# Mutating a nanobody against a cyanobacterial PAS domain protein

The target is a PAS domain-containing protein from an unclassified Leptolyngbya, and the sequence here may be just one domain of it. The site spans the end of a helix, nearby strands and their adjoining loops, mixing charged side chains with a few hydrophobic ones.

Target sequence: MMRIFAFLERDAILQQLIEGVIVTDVKGRITFVNDAASRLHGVAKLDVLPEDYSEMYHLYTEEGHPYPAAELPLSRAVLKDEVVKEARWRIRRSDGTEILVEGNARPVYDEQGRKIAAVLTLRAL

Starting nanobody, 115 residues: EVQLVESGGGLVQTGDSLRLSCAASGSTSTFGYMAWFRQAPGKQRELVARVLSDGDTHYADFAKVRFTISRDTAKQTVYLQMSSLRPEDTAVYYCAVAVFSIQYWGQGTQVTVSS

Folding the sequences together gives this model.
């Protein structure tokens, strides 16, 4: 079926993007983490809700404090319909390394104007 | 409470232009999504165009050449500039906005394009 092949093509493209990609449903449940995002975080946990993003993905402010979950770019996009551009934060990986990343988050709407997802893109600085 | 007031509709002739306006009020936060939809008699409501708070736009195929969406964040107002109007553009045009995961709709403004 042509629609099934189109979905497979889009999934492969998202997995192979140079930037990290994390996608959520309308409630902010993480439904997709591409290969780049998995490498940046050292984890790829699905079904994580906004209140748990910071803890489960080990997210910190640029100043090194635990990032308040409600203020994360992806939380603002999915919960508040905000477009967040060029936000910066730190990821602490389980191997003890820390990186600074820059990312963009936005809600995604269907052709009927209904929010269907939110997406975060990010890269290491 | 969020309120939407559409204006600018009317009766025009084929080839004319119209500018629709929708003023949004009742939110202390910037609306992340503002859009125009239209509904012709007996048809489903369809997206015409939407603009996000960062200025990113998207248009339906029929609108890409002839219509322009814009917003004024200070006034919390979204506009639709329609040019080269055709009888097929006859519809009720609805403003839609979103904030805090809630979508709000205006009551609509009629646009009628005579041949």
């Amino acid at each position: 079926m042509m629609r099934i092949f189109a979905f497979l093509e889009r999934d492969a493209i998202l997995q192979q993007l140079i930037e990290g990609v994390i996608v959520t449903d309308v409630k902010g449940r993480i439904t997709f983490v591409n290969d780049a995002a998995s490498r940046l975080h050292g984890v790829a946990k699905l079904d994580v809700l906004p209140e748990d993003y910071s803890e489960m993905y080990h997210l910190y402010t640029e100043e090194g404090h635990p990032y308040p979950a409600a203020e994360l770019p992806l939380s603002r996009a999915v919960l508040k319909d905000e477009v967040v551009k060029e936000a910066r934060w730190r990821i602490r990986r389980s191997d003890g390394t820390e990186i600074l990343v820059e990312g963009n988050a936005r809600p995604v709407y269907d052709e009927q104007g209904r929010k269907i997802a939110a997406v975060l893109t990010l890269r290491a600085l | 409470e969020v309120q939407l007031v559409e204006s600018g509709g009317g009766l025009v002739q084929t080839g004319d232009s119209l500018r629709l306006s929708c003023a949004a009020s009742g939110s202390t936060s910037t609306f992340g999504y503002m859009a125009w939809f239209r509904q012709a008699p007996g048809k489903q409501r369809e997206l015409v165009a939407r603009v996000l708070s960062d200025g990113d736009t998207h248009y339906a195929d029929f609108a890409k050449v002839r219509f322009t969406i814009s917003r004024d964040t200070a006034k919390q107002t979204v506009y639709l500039q329609m040019s080269s109007l055709r009888p097929e553009d006859t519809a009720v045009y609805y403003c839609a906005v979103a904030v805090f995961s809630i979508q709000y709709w205006g009551q609509g403004t009629q646009v009628t394009v005579s041949s």

Numbering is sequential along each chain and follows no antibody scheme. All structures and outcomes here are computed, not measured. Each variant makes one mutation in the incumbent, the best binder design so far.

## G to S at position 32

The binder's G32, in CDR1, only grazes the target's D81. Predicted affinity after the mutation is sharply reduced, and the variant has no reliable binding pose. This spot may lack room for a side chain, or need glycine's backbone flexibility.

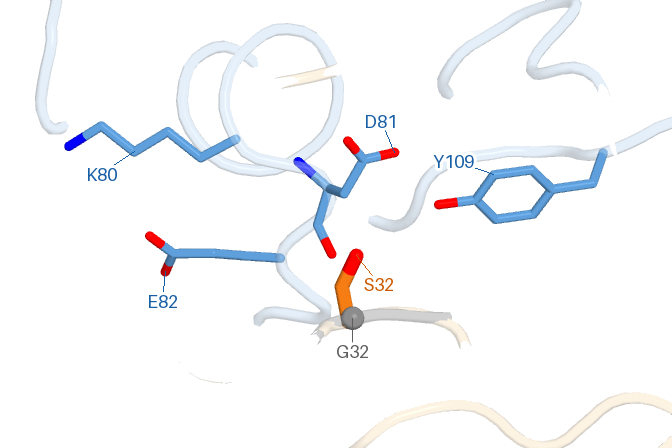
G to S at position 32, overlaid on the incumbent's pose near K80, D81, E82 and Y109, with the old residue gray, the new one orange and target residues blue. Throughout, dashed lines are the polar contacts of just the one model drawn; a bond that most other predictions lack is treated as absent in the text.

## T to N at position 30

Also in CDR1, T30 has no consistent contact with the target. The N30 variant looks like a worse binder than the incumbent in the prediction, and its placement is uncertain. The contacts don't explain the loss.

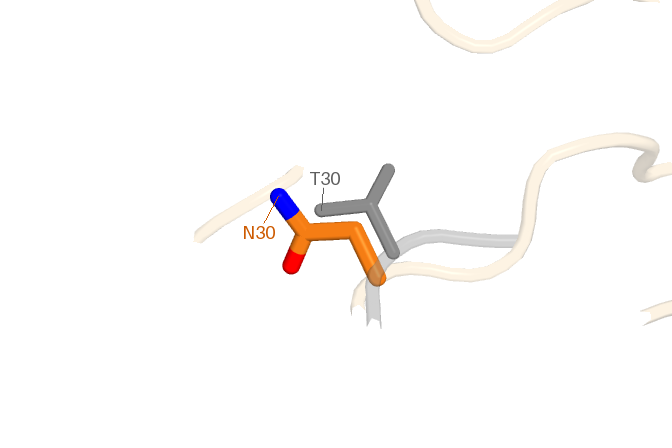
T to N at position 30, with no target residue close enough to draw.

## G to P at position 32

Here proline replaces the glycine that brushes the target's D81. The mutation is predicted to make the nanobody bind far worse, with no dependable pose. Proline adds bulk and constrains the backbone, and either could upset the loop.

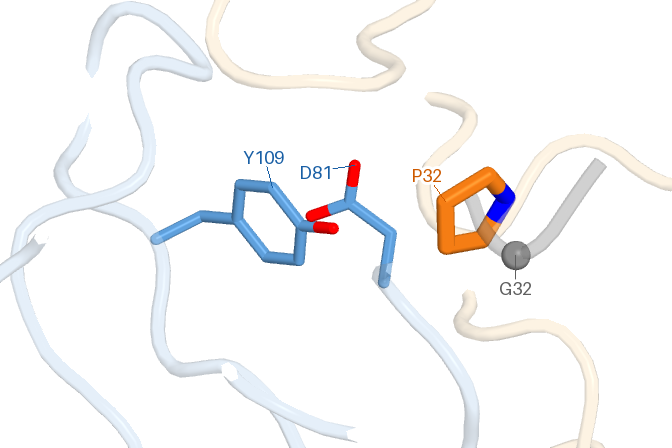
G to P at position 32, beside the target's D81 and Y109.

## L to W at position 52

In CDR2, L52 rests against the target's V83 and Y109. With tryptophan, computed affinity falls steeply and no convincing complex forms. Leucine probably matches the shape of this hydrophobic patch in a way the large indole cannot.

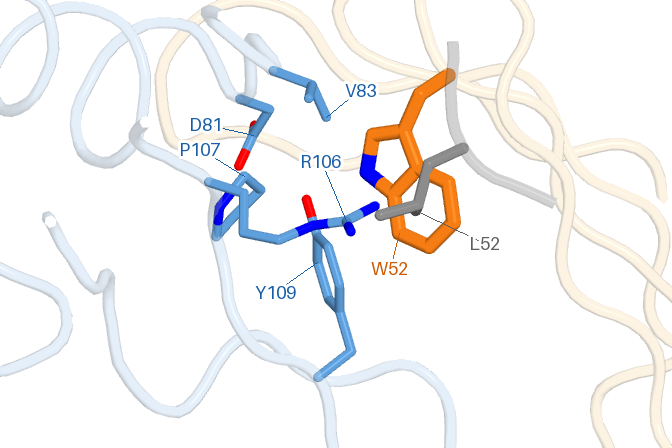
L to W at position 52, among the target's D81, V83, R106 and Y109.

## S to Y at position 53

The neighboring S53 makes only glancing contact with the target's V83. The Y53 variant looks like a much weaker binder in the model, which cannot place it with confidence. A bulky ring may disrupt the way CDR2 approaches that valine.

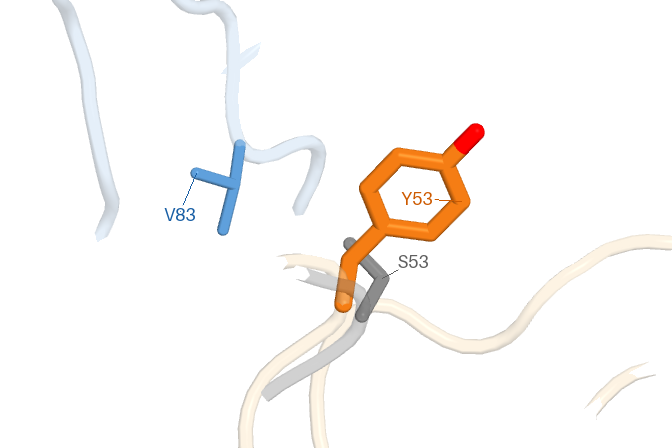
S to Y at position 53, overlaid on the incumbent's pose by the target's V83.

## S to E at position 101

In CDR3, S101 hydrogen-bonds to the target's K115 and to the backbone of V78 and L79, while its own backbone bonds to D81. Glutamate is expected to make binding far worse, and the pose becomes uncertain. It is probably too long for this polar niche, and it brings negative charge near D81.

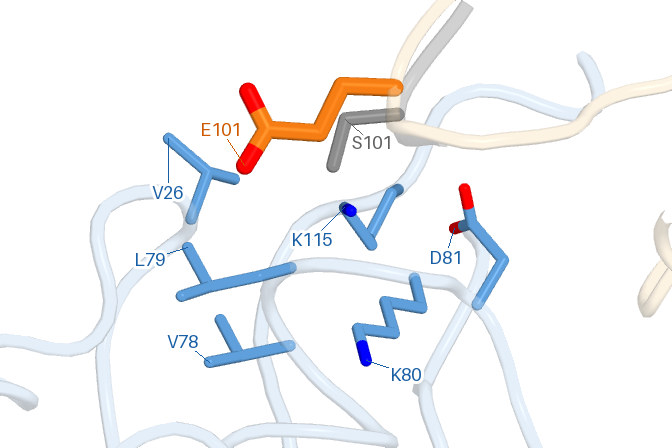
S to E at position 101, near the target's V78, L79, D81 and K115.

## F to Y at position 100

The binder's F100, in CDR3, lies against the target's K80 and shares a backbone-to-backbone hydrogen bond with it. Predicted affinity improves with tyrosine, and this variant becomes the incumbent.

Y100 still leans on K80, but its backbone now bonds to D81 instead. The ring likely keeps covering the lysine's hydrocarbon stem, while the hydroxyl may suit the polar surroundings.

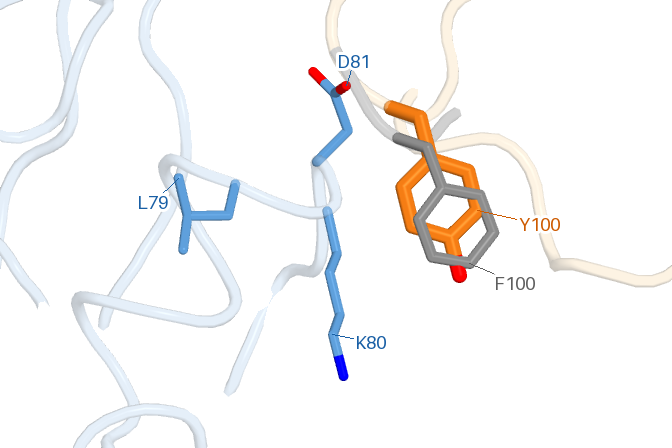
F to Y at position 100, beside the target's L79, K80 and D81.

## L to T at position 52

In the new incumbent, L52 sits against the target's V83. The threonine variant is modelled as a far poorer binder, without a trustworthy pose. Both a larger and a smaller, more polar residue lose here, suggesting a need for leucine's size and hydrophobic shape.

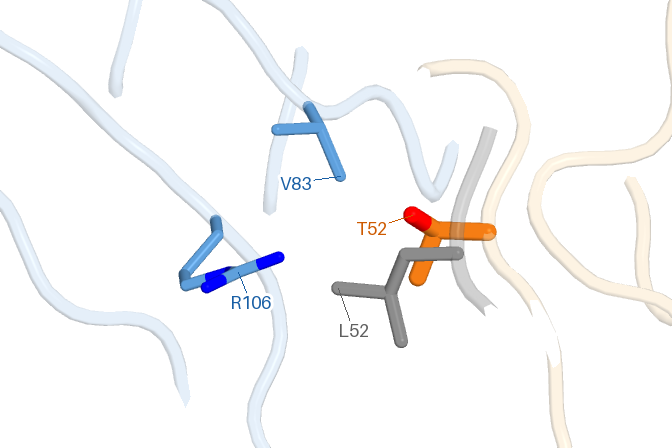
L to T at position 52, near the target's V83 and R106.

## R to I at position 50

The binder's R50, in CDR2, sits close to the target's R106, another positive charge. Isoleucine is predicted to weaken binding greatly, leaving no settled pose. Any relief from repulsion seems outweighed by something arginine supplies, though the contacts don't show what.

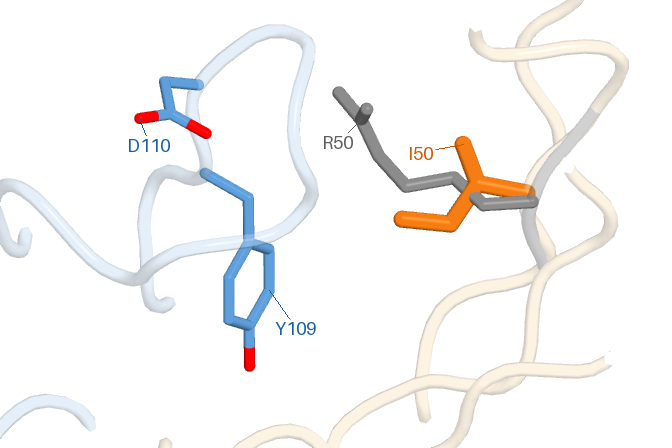
R to I at position 50, overlaid on the incumbent's pose near the target's Y109 and D110.

## A to I at position 98

In CDR3, A98 just reaches the target's D81 and Y109. Computed affinity rises with isoleucine, which joins Y100 in the incumbent.

I98 now fits firmly against both target residues. The larger hydrophobic side chain probably fills space that alanine leaves empty beside the tyrosine ring.

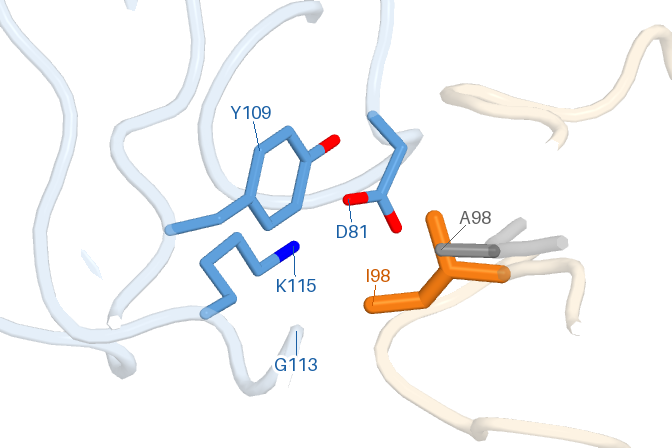
A to I at position 98, among the target's D81, Y109, G113 and K115.

## Y to D at position 100

The binder's Y100 covers the target's K80 and bonds to D81 through its backbone. The aspartate variant looks like a much worse binder in the prediction.

D100 loses both interactions and only skims the target's L79 and D81. A negative charge apparently cannot replace a ring against the lysine, and D81 may repel it.

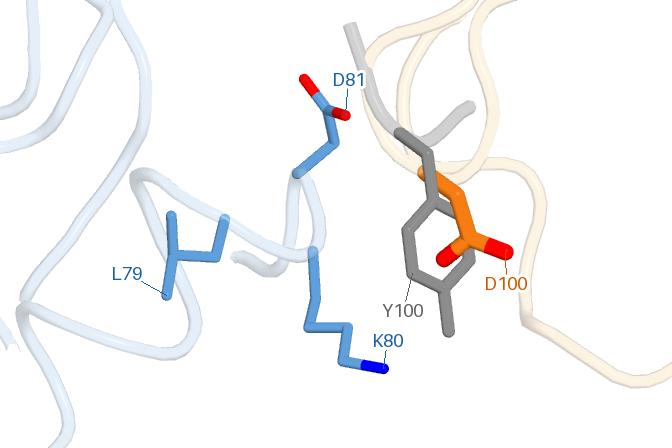
Y to D at position 100, beside the target's L79, K80 and D81.

## G to V at position 32

The binder's G32 now lightly touches both D81 and Y109 on the target. Valine is expected to make binding far weaker, and no reliable pose emerges. With serine and proline also losing, tight space or a glycine-specific backbone shape seems likely.

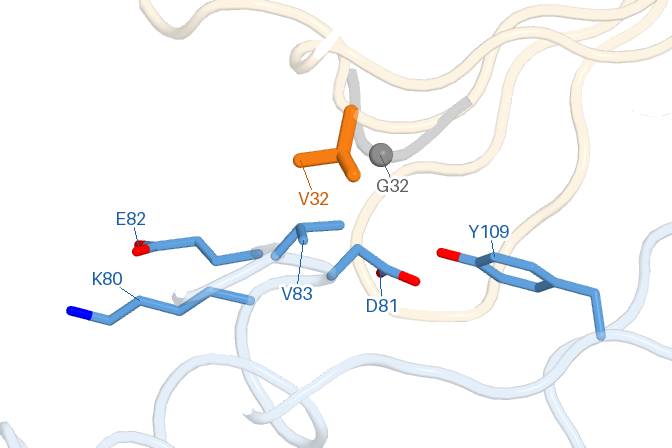
G to V at position 32, overlaid on the incumbent's pose near the target's D81, V83 and Y109.

## Y to V at position 100

Valine replaces the ring of Y100, which contacts the target's K80 while its backbone bonds to D81. Predicted affinity drops heavily, and the binder's placement is doubtful. A short, branched side chain probably cannot cover the lysine as a flat ring does.

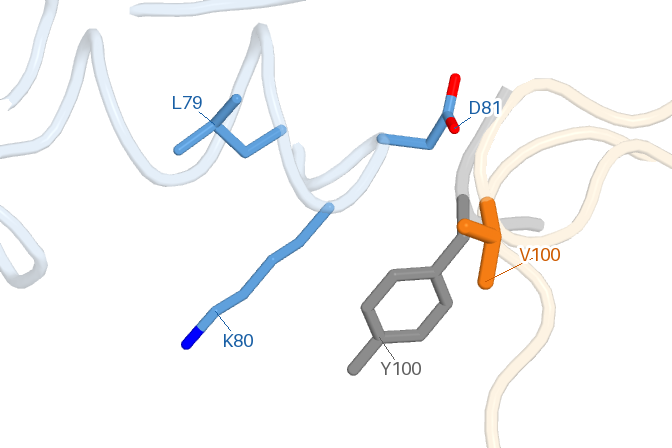
Y to V at position 100, overlaid on the incumbent's pose by the target's L79, K80 and D81.

## Y to F at position 33

In CDR1, Y33 nestles against the target's Y109 and G113 and hydrogen-bonds to the backbone of G113. The F33 variant is modelled as a far worse binder, with no convincing pose. Only the hydroxyl is removed, so its bond to G113 is probably an important anchor.

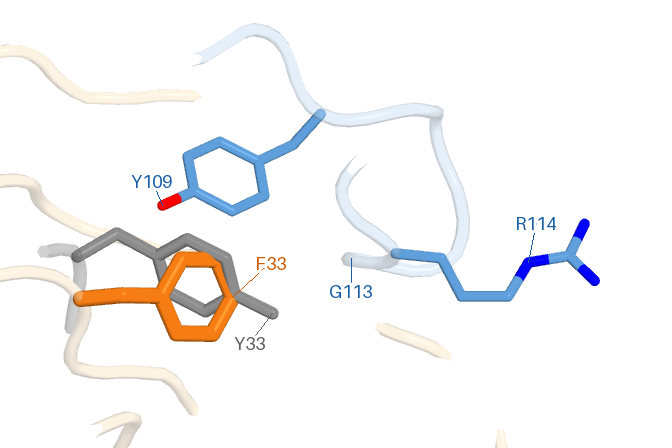
Y to F at position 33, near the target's Y109, G113 and R114.

## H to E at position 58

The binder's H58, in CDR2, makes no lasting contact with the target. Glutamate is predicted to make the nanobody bind better, and is carried forward with I98 and Y100.

E58 forms a salt bridge with the target's R106, which the binder's D56 gives up. Elsewhere, R50 settles against the target's Y109, S53 bonds to the backbone of V83, and the backbone of framework residue R45 bonds to Q112. Y100 loses its backbone bond to D81. Glutamate may be better placed to pair with R106, though the wider rearrangement could also contribute.

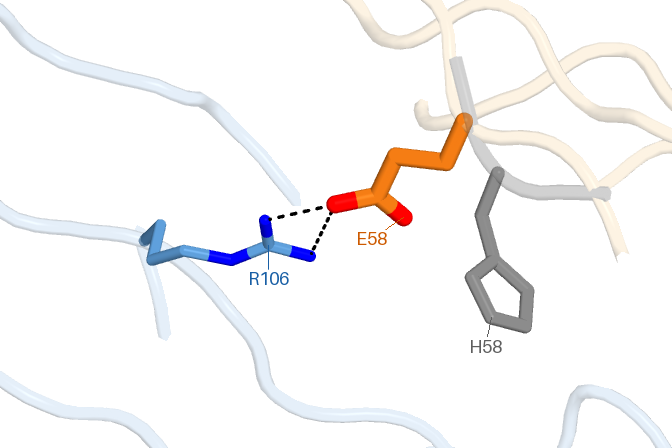
H to E at position 58, beside the target's R106.

## R to K at position 50

The binder's R50 now lies against the target's Y109, still near R106. With lysine, expected affinity is greatly reduced and the pose is unresolved. Neither isoleucine's hydrophobicity nor lysine's charge is enough, so arginine's reach or flat guanidinium group may be what matters.

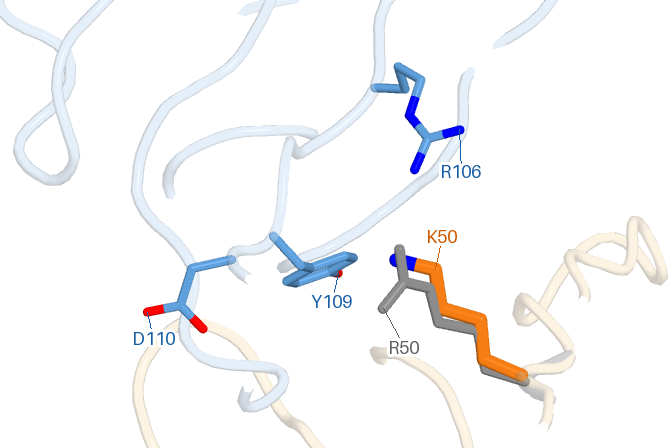
R to K at position 50, overlaid on the incumbent's pose near the target's R106, Y109 and D110.

## S to P at position 101

In this incumbent, S101 hydrogen-bonds to the target's K115 and, through its backbone, to D81. The proline variant looks far weaker in the model and finds no dependable pose. Proline has neither a hydroxyl nor a backbone NH, so together with glutamate it points to a need for a small hydrogen-bonding residue.

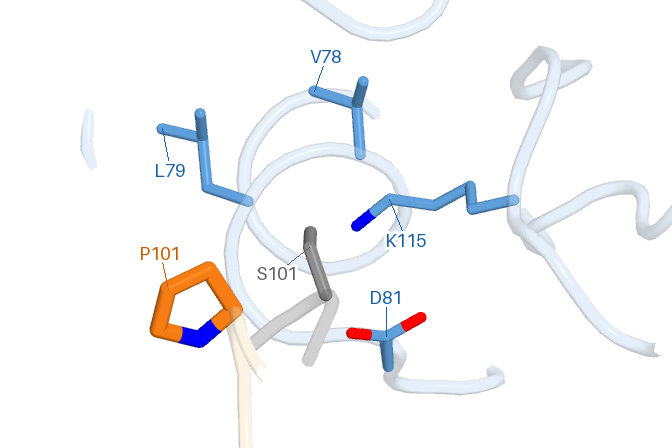
S to P at position 101, overlaid on the incumbent's pose among the target's V78, L79, D81 and K115.

## Q to L at position 103

In CDR3, Q103 hydrogen-bonds to the backbone of the target's Q112 and G113 and rests on R114. Leucine is predicted to make binding worse.

L103 keeps only a nonpolar contact with G113. The binder's R45 also loses its bond to Q112, and R50 is no longer close to R106. The target's exposed loop backbone likely needs the polar partner that glutamine's amide provides.

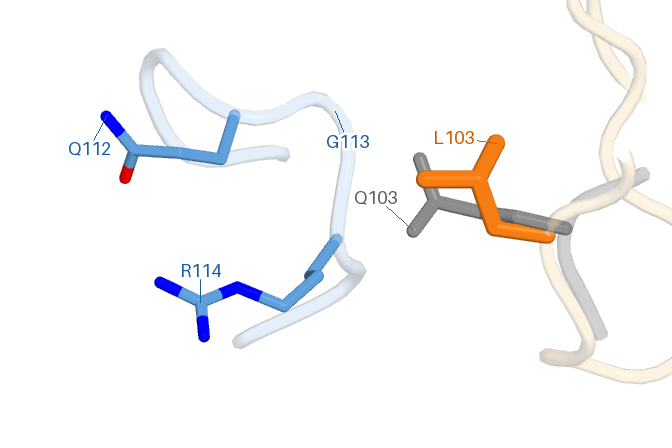
Q to L at position 103, beside the target's Q112, G113 and R114.

## Y to I at position 100

The binder's Y100 still lies along the target's K80. Computed affinity with isoleucine is far lower, and the variant cannot be placed reliably. Aspartate, valine and isoleucine all fall well short of tyrosine, which suggests the need is for an aromatic ring rather than hydrophobicity alone.

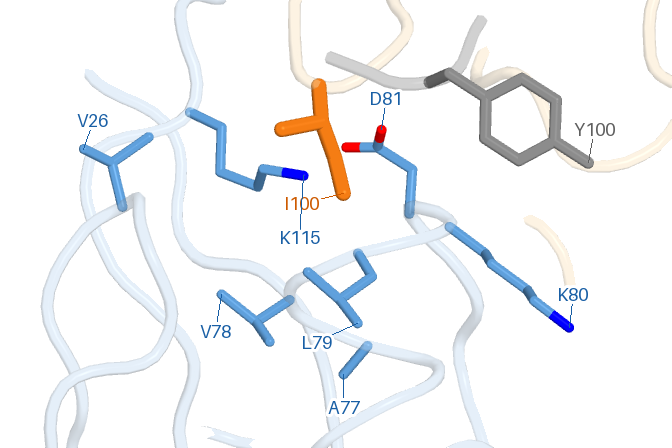
Y to I at position 100, overlaid on the incumbent's pose near the target's L79, K80 and D81.

## The final design

The best design overall combines F to Y at position 100, A to I at position 98 and H to E at position 58. It is predicted to bind far better than the starting nanobody, with a confidently modelled interface.

Final sequence: EVQLVESGGGLVQTGDSLRLSCAASGSTSTFGYMAWFRQAPGKQRELVARVLSDGDTEYADFAKVRFTISRDTAKQTVYLQMSSLRPEDTAVYYCAVIVYSIQYWGQGTQVTVSS

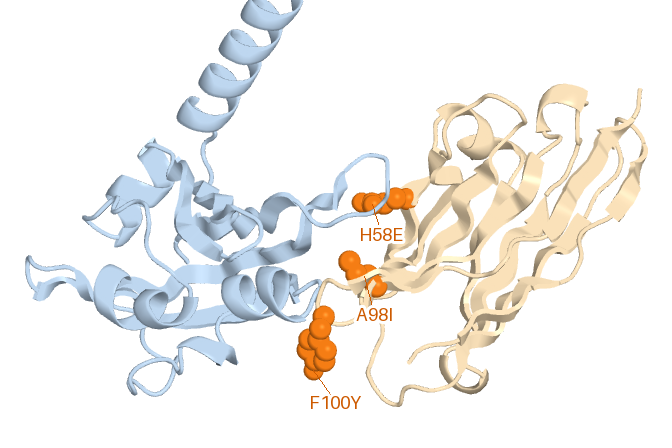
The final complex, with the target pale blue, the binder pale orange and the side chains that differ from the start as orange spheres.

## What this target wants

The predictions favor close, well-sized cover for the target's K80, Y109 and V83. On the binder, that means an aromatic ring at 100 against K80, preferably tyrosine, isoleucine at 98 against D81 and Y109, and leucine at 52 against V83. Arginine at 50 is favored beside Y109 despite the nearby R106.

Hydrogen bonds surround this core. The binder's Y33 and Q103 engage the backbone of the target loop around G113, S101 links to D81 and K115, and S53 meets the backbone of V83. Acidic CDR2 residues answer the target's positive charges, with E58 pairing with R106, and D54 and D56 with K85, although those aspartates are untested. The framework's F37 and R45, also untested, contact Q112.

The predictions argue against replacing the binder's G32 or T30, adding a bulky ring at 52 or 53, removing the ring at 100, or giving up the hydrogen-bonding groups at 33, 101 and 103. Even conservative swaps, such as Y to F at position 33 and R to K at position 50, carry a large predicted cost.